# A nanobody on the acidic surface of VapC

The binder covered a patch of ribonuclease VapC, from an unclassified Curtobacterium, where the N-terminal methionine and several hydrophobic strand residues lay between glutamate- and aspartate-rich stretches. All structures and outcomes described here were computed, and no binding was measured.

Target: MITLDANVMIARFDHHDASHERAVDVLDHHEWEEYLTSAVTLAEALVHPARISAVTKALRDLESLNILVVPVEDDDPVGIAALCARHQLQTPDAVVLHTAITTSDALVTFDTRLARAARAAGFPVIERAPGEPDWGPLIAA

Starting nanobody: QVQLVESGGGLVQAGGSLRLSCAASGSSSRILRMGWYRQAPGKQRELVAAIIDNGNIRYADSVKGRFTLSRDNAKNTVYLQMNSLKPEDTAVYYCNVITSRRYWGQGTQVTVSS

Predicted starting complex, target first:
């Protein structure tokens, strides 16, 4: 199971996105994985579609990937806040990282700051194809 | 706090059948997904079959046509009917449940003798 960041989902379905081919390549390499995201992360990915009245199309595109949407529950806020504090993350980035840690084997993101935070937390991150998760300082130590 | 109770594993001859069950209890959150993974010695854990809350079912290619996943929503229980078992199906089978978190069962051994 792998958790997808908003920038991965956006880039996958926007062929004008600078990371479009990167998103296609990484997801094709991991085609046998099950995909997850946070409900908050999905909302992030839908902001631009909402501005241009294209939410229905965006949801159809995302449905084609069979992405499981994980809710934020009453027992998640403490863990999210700890990630914000420890890694100086904004709440949306901490939410998707928390979802990855609690549900998945790796996080997929194109955000270099979030990728660094995931590695610092000892959690595998996928930034590109062909990629194994970067095991970072936890393995090197 | 989800608790998973697995049953139905054992030893069977090639070509035989087994039925695994997994009952989930103690969830205050909606169950988004229930399914089975398996792990043979020295191998990575792999998906066998899963059902999501809309009723869609996914099977690994290696088990399609031989294994059937079903769900009893009243009991929060999934069943894996395993037919035409092969020695390569020998593994520990783990129940998996997703709510806002991922939960694993203790695992049940399935051994298929040739």
């Amino acid at each position: 199971m792998i958790t997808l960041d908003a920038n991965v989902m956006i880039a996958r379905f926007d062929h004008h996105d600078a990371s479009h081919e990167r998103a296609v390549d990484v997801l094709d390499h991991h085609e046998w994985e099950e995909y997850l995201t946070s409900a908050v992360t999905l909302a992030e990915a839908l902001v631009h579609p909402a501005r241009i009245s294209a939410v229905t199309k965006a949801l159809r595109d995302l449905e084609s990937l069979n992405i499981l949407v994980v809710p934020v529950e009453d027992d998640d806020p403490v863990g999210i806040a700890a990630l914000c504090a420890r890694h100086q993350l904004q709440t949306p980035d901490a939410v998707v990282l928390h979802t990855a840690i609690t549900t998945s084997d790796a996080l997929v993101t194109f955000d270099t700051r979030l990728a660094r935070a995931a590695r610092a937390a000892g959690f595998p991150v996928i930034e590109r194809a062909p990629g194994e998760p970067d095991w970072g300082p936890l393995i090197a130590a | 706090q989800v608790q998973l109770v697995e049953s139905g594993g054992g030893l069977v001859q090639a070509g035989g059948s087994l039925r695994l069950s997994c009952a989930a209890s103690g969830s205050s959150s909606r169950i988004l997904r229930m399914g089975w993974y398996r792990q043979a010695p020295g191998k990575q854990r792999e998906l066998v079959a899963a059902i999501i809350d809309n009723g869609n079912i996914r099977y690994a290619d290696s088990v399609k046509g031989r294994f059937t996943l079903s769900r009893d929503n009243a009991k929060n229980t999934v069943y894996l009917q395993m037919n035409s078992l092969k020695p390569e199906d020998t593994a520990v089978y783990y129940c998996n449940v997703i709510t806002s978190r991922r939960y694993w069962g203790q695992g049940t051994q399935v051994t298929v003798s040739s």

Residues were numbered sequentially along each chain, without an antibody numbering scheme. Each round mutated the running best, beginning with this nanobody, and only improvements were carried forward.

## CDR2 and CDR3 across the patch

Round 1 combined R to Q at position 58 with S to L at position 100. The arginine had hydrogen-bonded to the backbone of target W32, and the serine had rested against target E73. Basically, the pair pushed predicted binding sharply downward. No reliable pose emerged, and the two effects could not be separated.

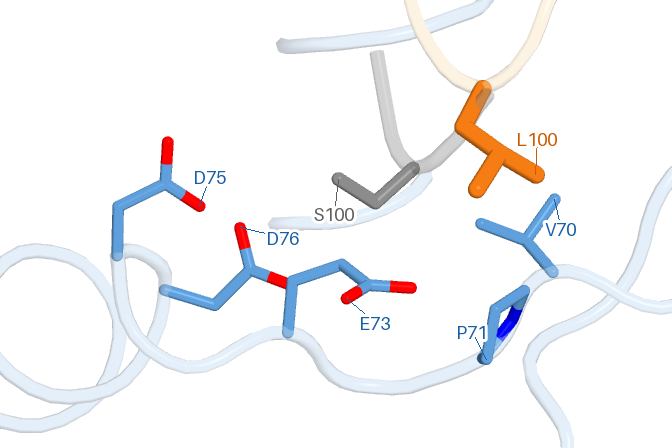
S to L at position 100 near target E73, D75 and D76, with the old side chain gray, the new one orange and target residues blue. In every panel, a dashed line is a polar contact in that particular model; the text follows the consensus of the predictions, so the two can differ.

Round 2 made R to Y at position 102 in CDR3. The arginine had touched target M1, hydrogen-bonded to the backbone from T102 to S104 and formed a salt bridge with D105. For this variant, predicted binding deteriorated greatly. The nanobody could not be placed with confidence, probably because a rigid, neutral ring could not replace that network.

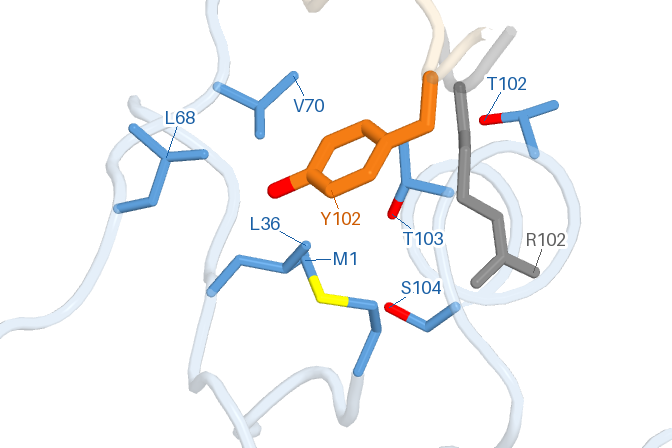
R to Y at position 102, with target M1, T102, T103 and S104.

Round 3 tested I to F at position 98, where the CDR3 isoleucine had packed against target M1. Given this mutation, the model expected diminished binding. The ring additionally reached target L36, L68, V70 and T103, but binder Y37 lost target M1 and E34, and binder R101 lost its hydrogen bond to target D75. The extra bulk may have shifted the interface.

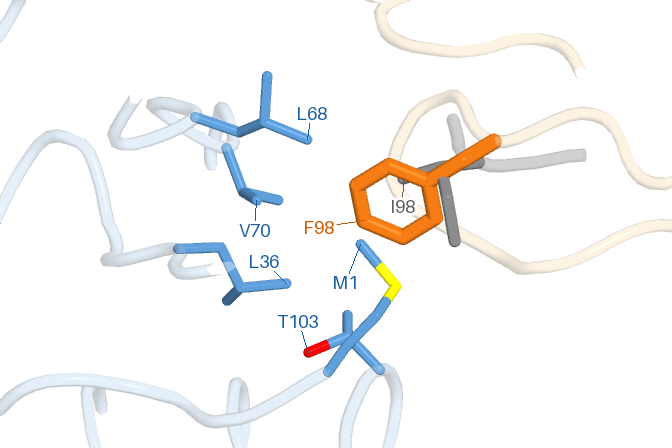
I to F at position 98 among target M1, L36, L68, V70 and T103.

## Around target E34

Round 4 introduced I to H at position 52, a CDR2 site with no consistent target contact. The mutation pushed predicted binding upward and was kept. Histidine donated a hydrogen bond to target E34, apparently giving the carboxylate a partner that isoleucine could not supply.

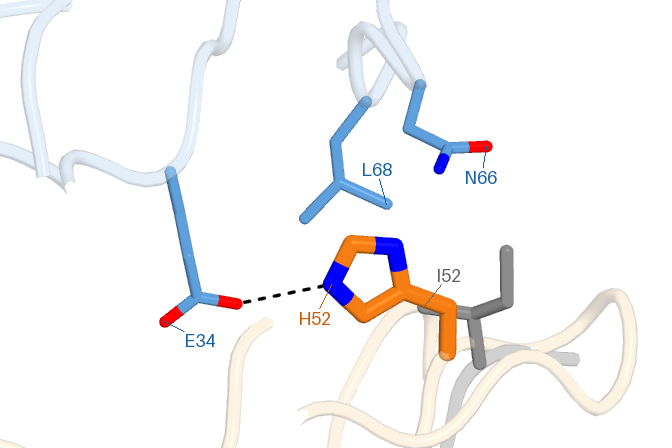
I to H at position 52, with target E34, N66 and L68.

Round 5 made A to E at position 50, where the alanine had only grazed target E34. For this variant, modelled binding deteriorated severely. The new carboxylate lay close to E34 and probably repelled it, while binder R33, N56 and R58 each lost a contact.

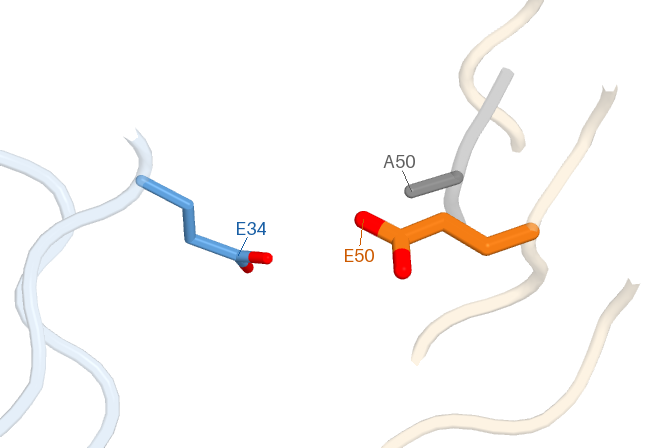
A to E at position 50 beside target E34.

Round 6 combined H to F at position 52, I to V at position 98 and R to T at position 102. The old residues had engaged target E34, M1 and the T102 to D105 stretch, respectively. Given these mutations, the model expected weaker binding. Phenylalanine and valine both reached target L68, but the E34 hydrogen bond and D105 salt bridge disappeared. Either loss could have contributed.

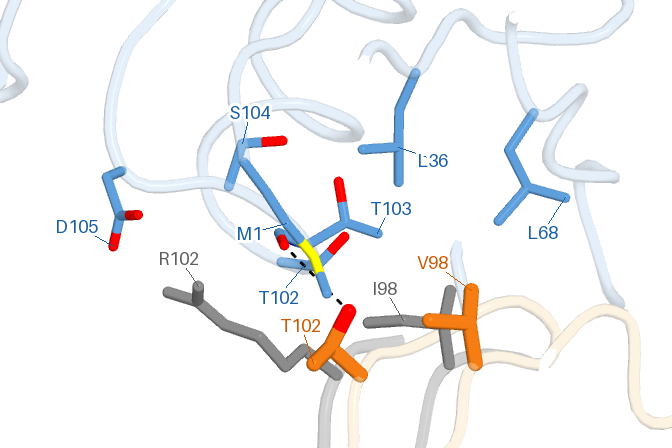
R to T at position 102 and I to V at position 98, with target M1, L68, T103 and D105.

## The W32 loop and the aspartate pair

Round 7 tried T to V at position 99, which had only brushed target V70 and P71. Basically, predicted binding went nowhere. Valine also grazed target E73 and some CDR2 contacts shifted, but this peripheral side chain seemed to matter little.

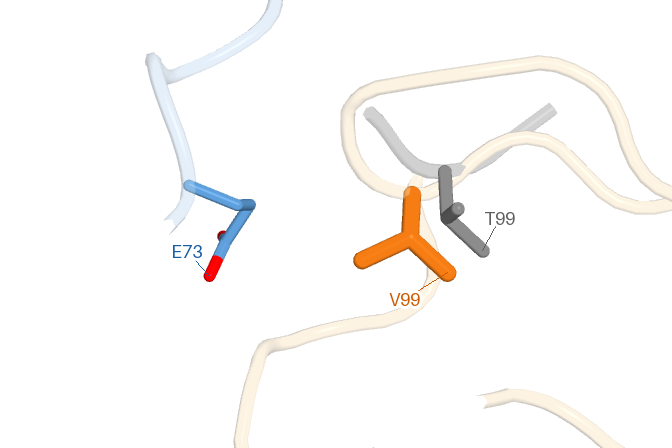
T to V at position 99 near target E73.

Round 8 made R to L at position 58. In the running best, this arginine had lain against target W32 and hydrogen-bonded to the backbone of E31 and E33. For the leucine variant, predicted binding improved, and it was carried forward. Leucine gave up those interactions and packed against target E34, an exchange that did not readily explain the gain.

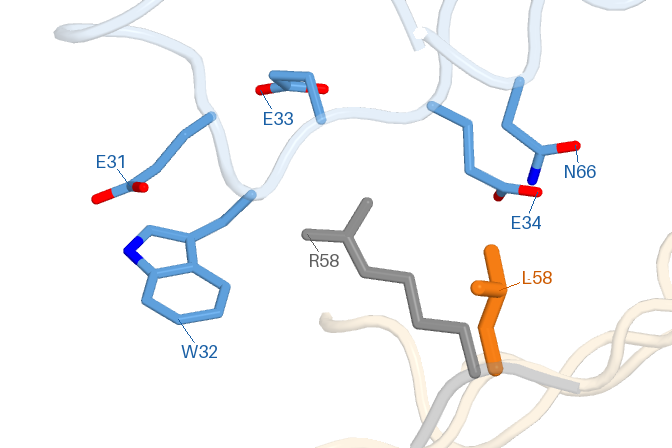
R to L at position 58, with target E31, W32, E33 and E34.

Round 9 combined N to M at position 56 with R to Y at positions 101 and 102. The asparagine had hydrogen-bonded to target N66, while the arginines had paired with target D75 and D76, and with D105, respectively. Given all three, the model expected greatly diminished binding. No dependable pose remained. Tyrosine at 102 had done likewise alone, so little could be inferred about the other mutations.

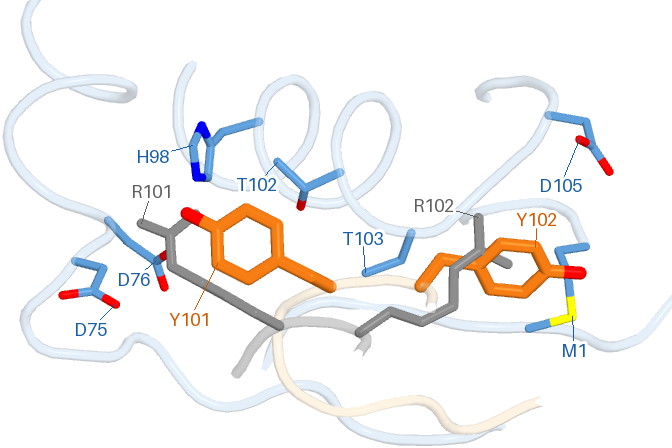
R to Y at positions 101 and 102, with target D75, D76, T102 and D105.

Round 10 paired N to Y at position 56 with S to N at position 100, whose original residues had contacted target N66 and E73, respectively. Together they pushed predicted binding upward, and both were retained. Tyrosine packed against N66, while the new asparagine kept E73 and added hydrogen bonds to target D75, D76 and, through its backbone, T102. Binder Y37 lost its contacts. The amide plausibly suited the aspartates, although neither mutation was tested alone.

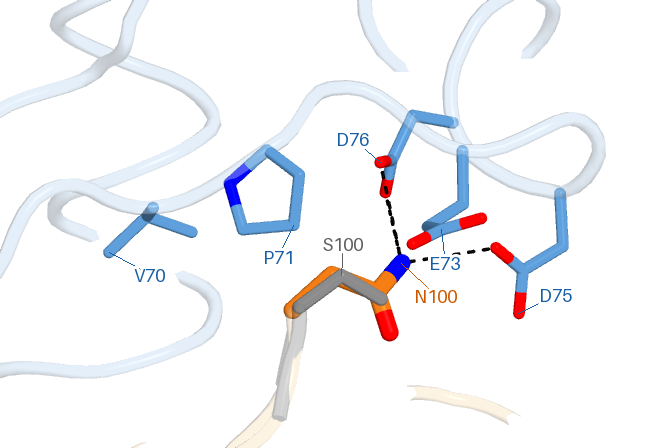
S to N at position 100, with target E73, D75 and D76.

## Binder side chains between target M1, E34 and L68

Round 11 made H to I at position 52, removing a side chain that had hydrogen-bonded to target E34 and packed against L68. For this variant, computed binding deteriorated. Isoleucine scarcely reached L68, and although binder Y37 regained its contacts, the result again suggested that histidine's hydrogen bond mattered.

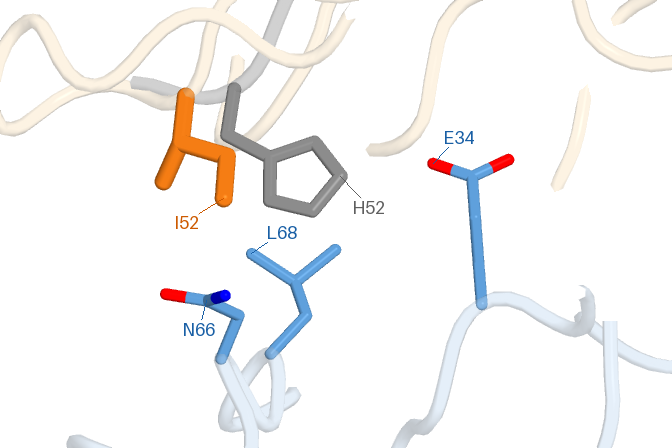
H to I at position 52, with target E34, N66 and L68.

Round 12 tested L to R at position 58, where leucine had rested on target E34. Given this reversion, the model expected essentially unaltered binding, and leucine stayed. Arginine again touched target W32 and hydrogen-bonded to the backbone from E31 to E33. Leucine's earlier advantage thus appeared to depend on the surrounding residues.

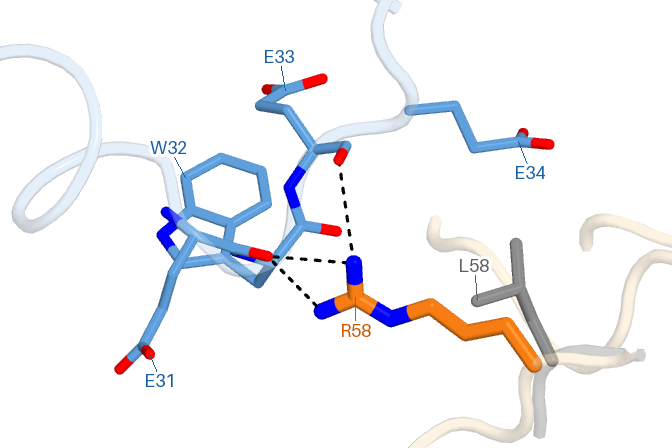
L to R at position 58, with target E31, W32, E33 and E34.

Round 13 made R to M at position 33 in CDR1. The arginine had packed against target M1, E34 and L68 and formed a salt bridge with E34. Basically, predicted binding stayed level, and the mutation was not kept. Methionine retained only L68, but new contacts from binder Y37, H52 and D61 may have compensated.

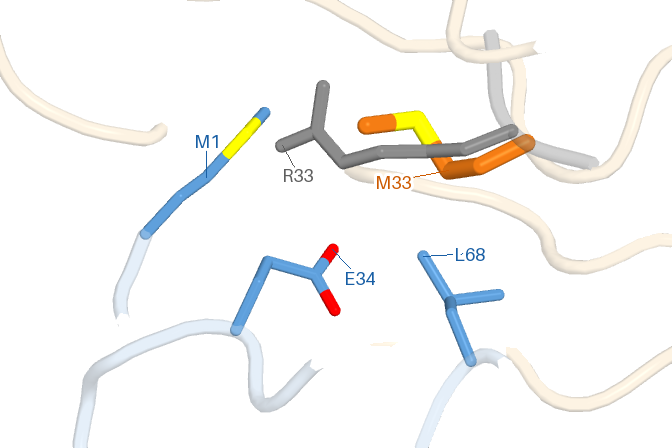
R to M at position 33, with target M1, E34 and L68.

Round 14 combined R to M at position 33, L to R at position 58 and I to V at position 98. All three old residues had touched the target: arginine at M1, E34 and L68, leucine at E34, and isoleucine at M1 and L36. For this variant, predicted binding improved, and it became the running best. Binder M33 and V98 packed against target L68 and M1, respectively, while binder R58 held the W32 loop and took over the E34 salt bridge. The first two mutations had been neutral separately and may have cooperated, but valine's share remained unknown.

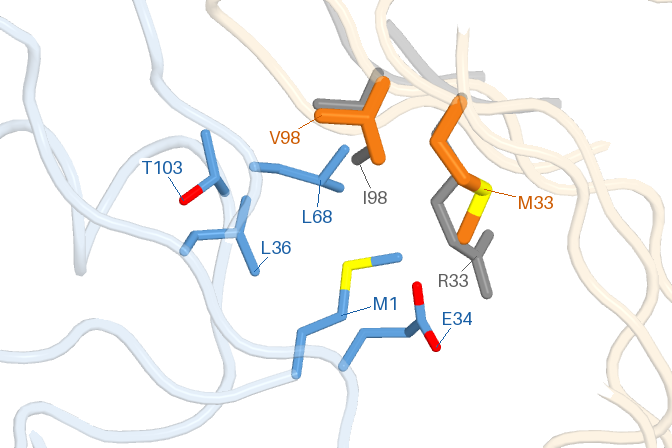
R to M at position 33 and I to V at position 98, with target M1, E34, L36 and L68.

Round 15 paired R to Y at position 58 with R to V at position 102. The arginines had formed salt bridges with target E34 and D105, respectively, alongside hydrogen bonds to the backbone. Given both mutations, the model expected far weaker binding. Tyrosine merely skimmed target W32, and valine kept M1, T103 and the main-chain bond to T102. The loss of both bridges was a likely cause, though their shares were unresolved.

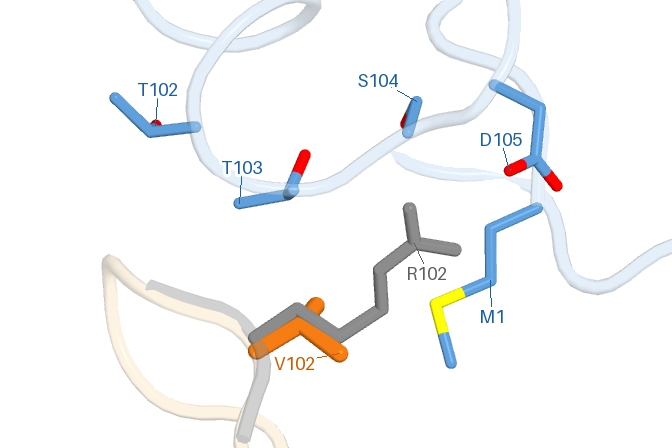
R to V at position 102, with target M1, T102, T103, S104 and D105.

Round 16 made M to R at position 33, where methionine had packed against target L68. This pushed predicted binding downward. Arginine recovered target M1 and the E34 salt bridge, but binder R58 lost its own bridge, Y37 lost target M1 and H52 lost target N66. The two arginines probably competed for one glutamate.

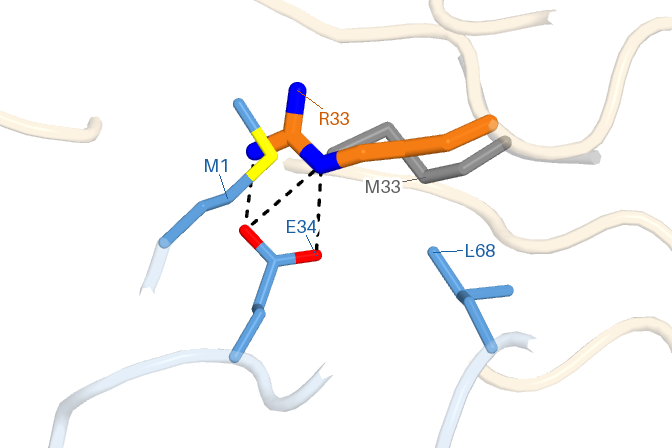
M to R at position 33, with target M1, E34 and L68.

## The interface as a whole

The best design came from round 14, with predicted binding far better than at the start and a confidently modelled interface. It differed from the start by M33, H52, Y56, V98 and N100.

Final nanobody: QVQLVESGGGLVQAGGSLRLSCAASGSSSRILMMGWYRQAPGKQRELVAAIHDNGYIRYADSVKGRFTLSRDNAKNTVYLQMNSLKPEDTAVYYCNVVTNRRYWGQGTQVTVSS

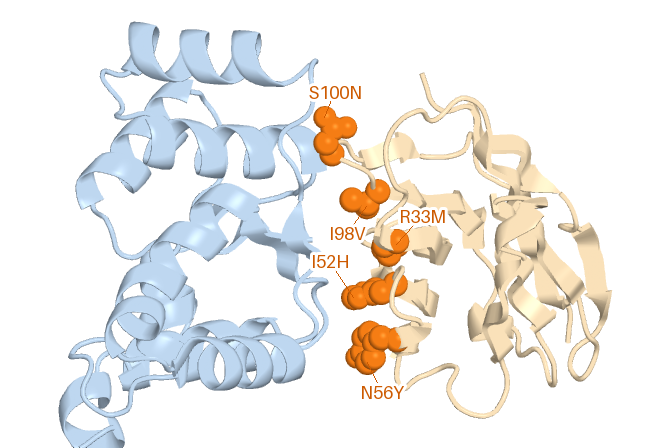
The final complex, with the target pale blue, the binder pale orange and side chains differing from the start as orange spheres.

The predictions favored positive charges and hydrogen-bond donors at the target's acidic sites. Binder R102 bridged to target D105 and gripped the adjacent backbone, and every variant replacing it fared worse. Binder R101 and N100 served target D75 and D76, although neither was tested in isolation. Target E34 appeared best suited by histidine at binder position 52 and a single salt-bridging arginine at 58.

Elsewhere, the favored design placed uncharged side chains from positions 33, 56 and 98 against target L68, N66 and M1, respectively. The predictions argued against a carboxylate beside E34, a second arginine competing for it, phenylalanine at position 98 and tyrosine at position 102.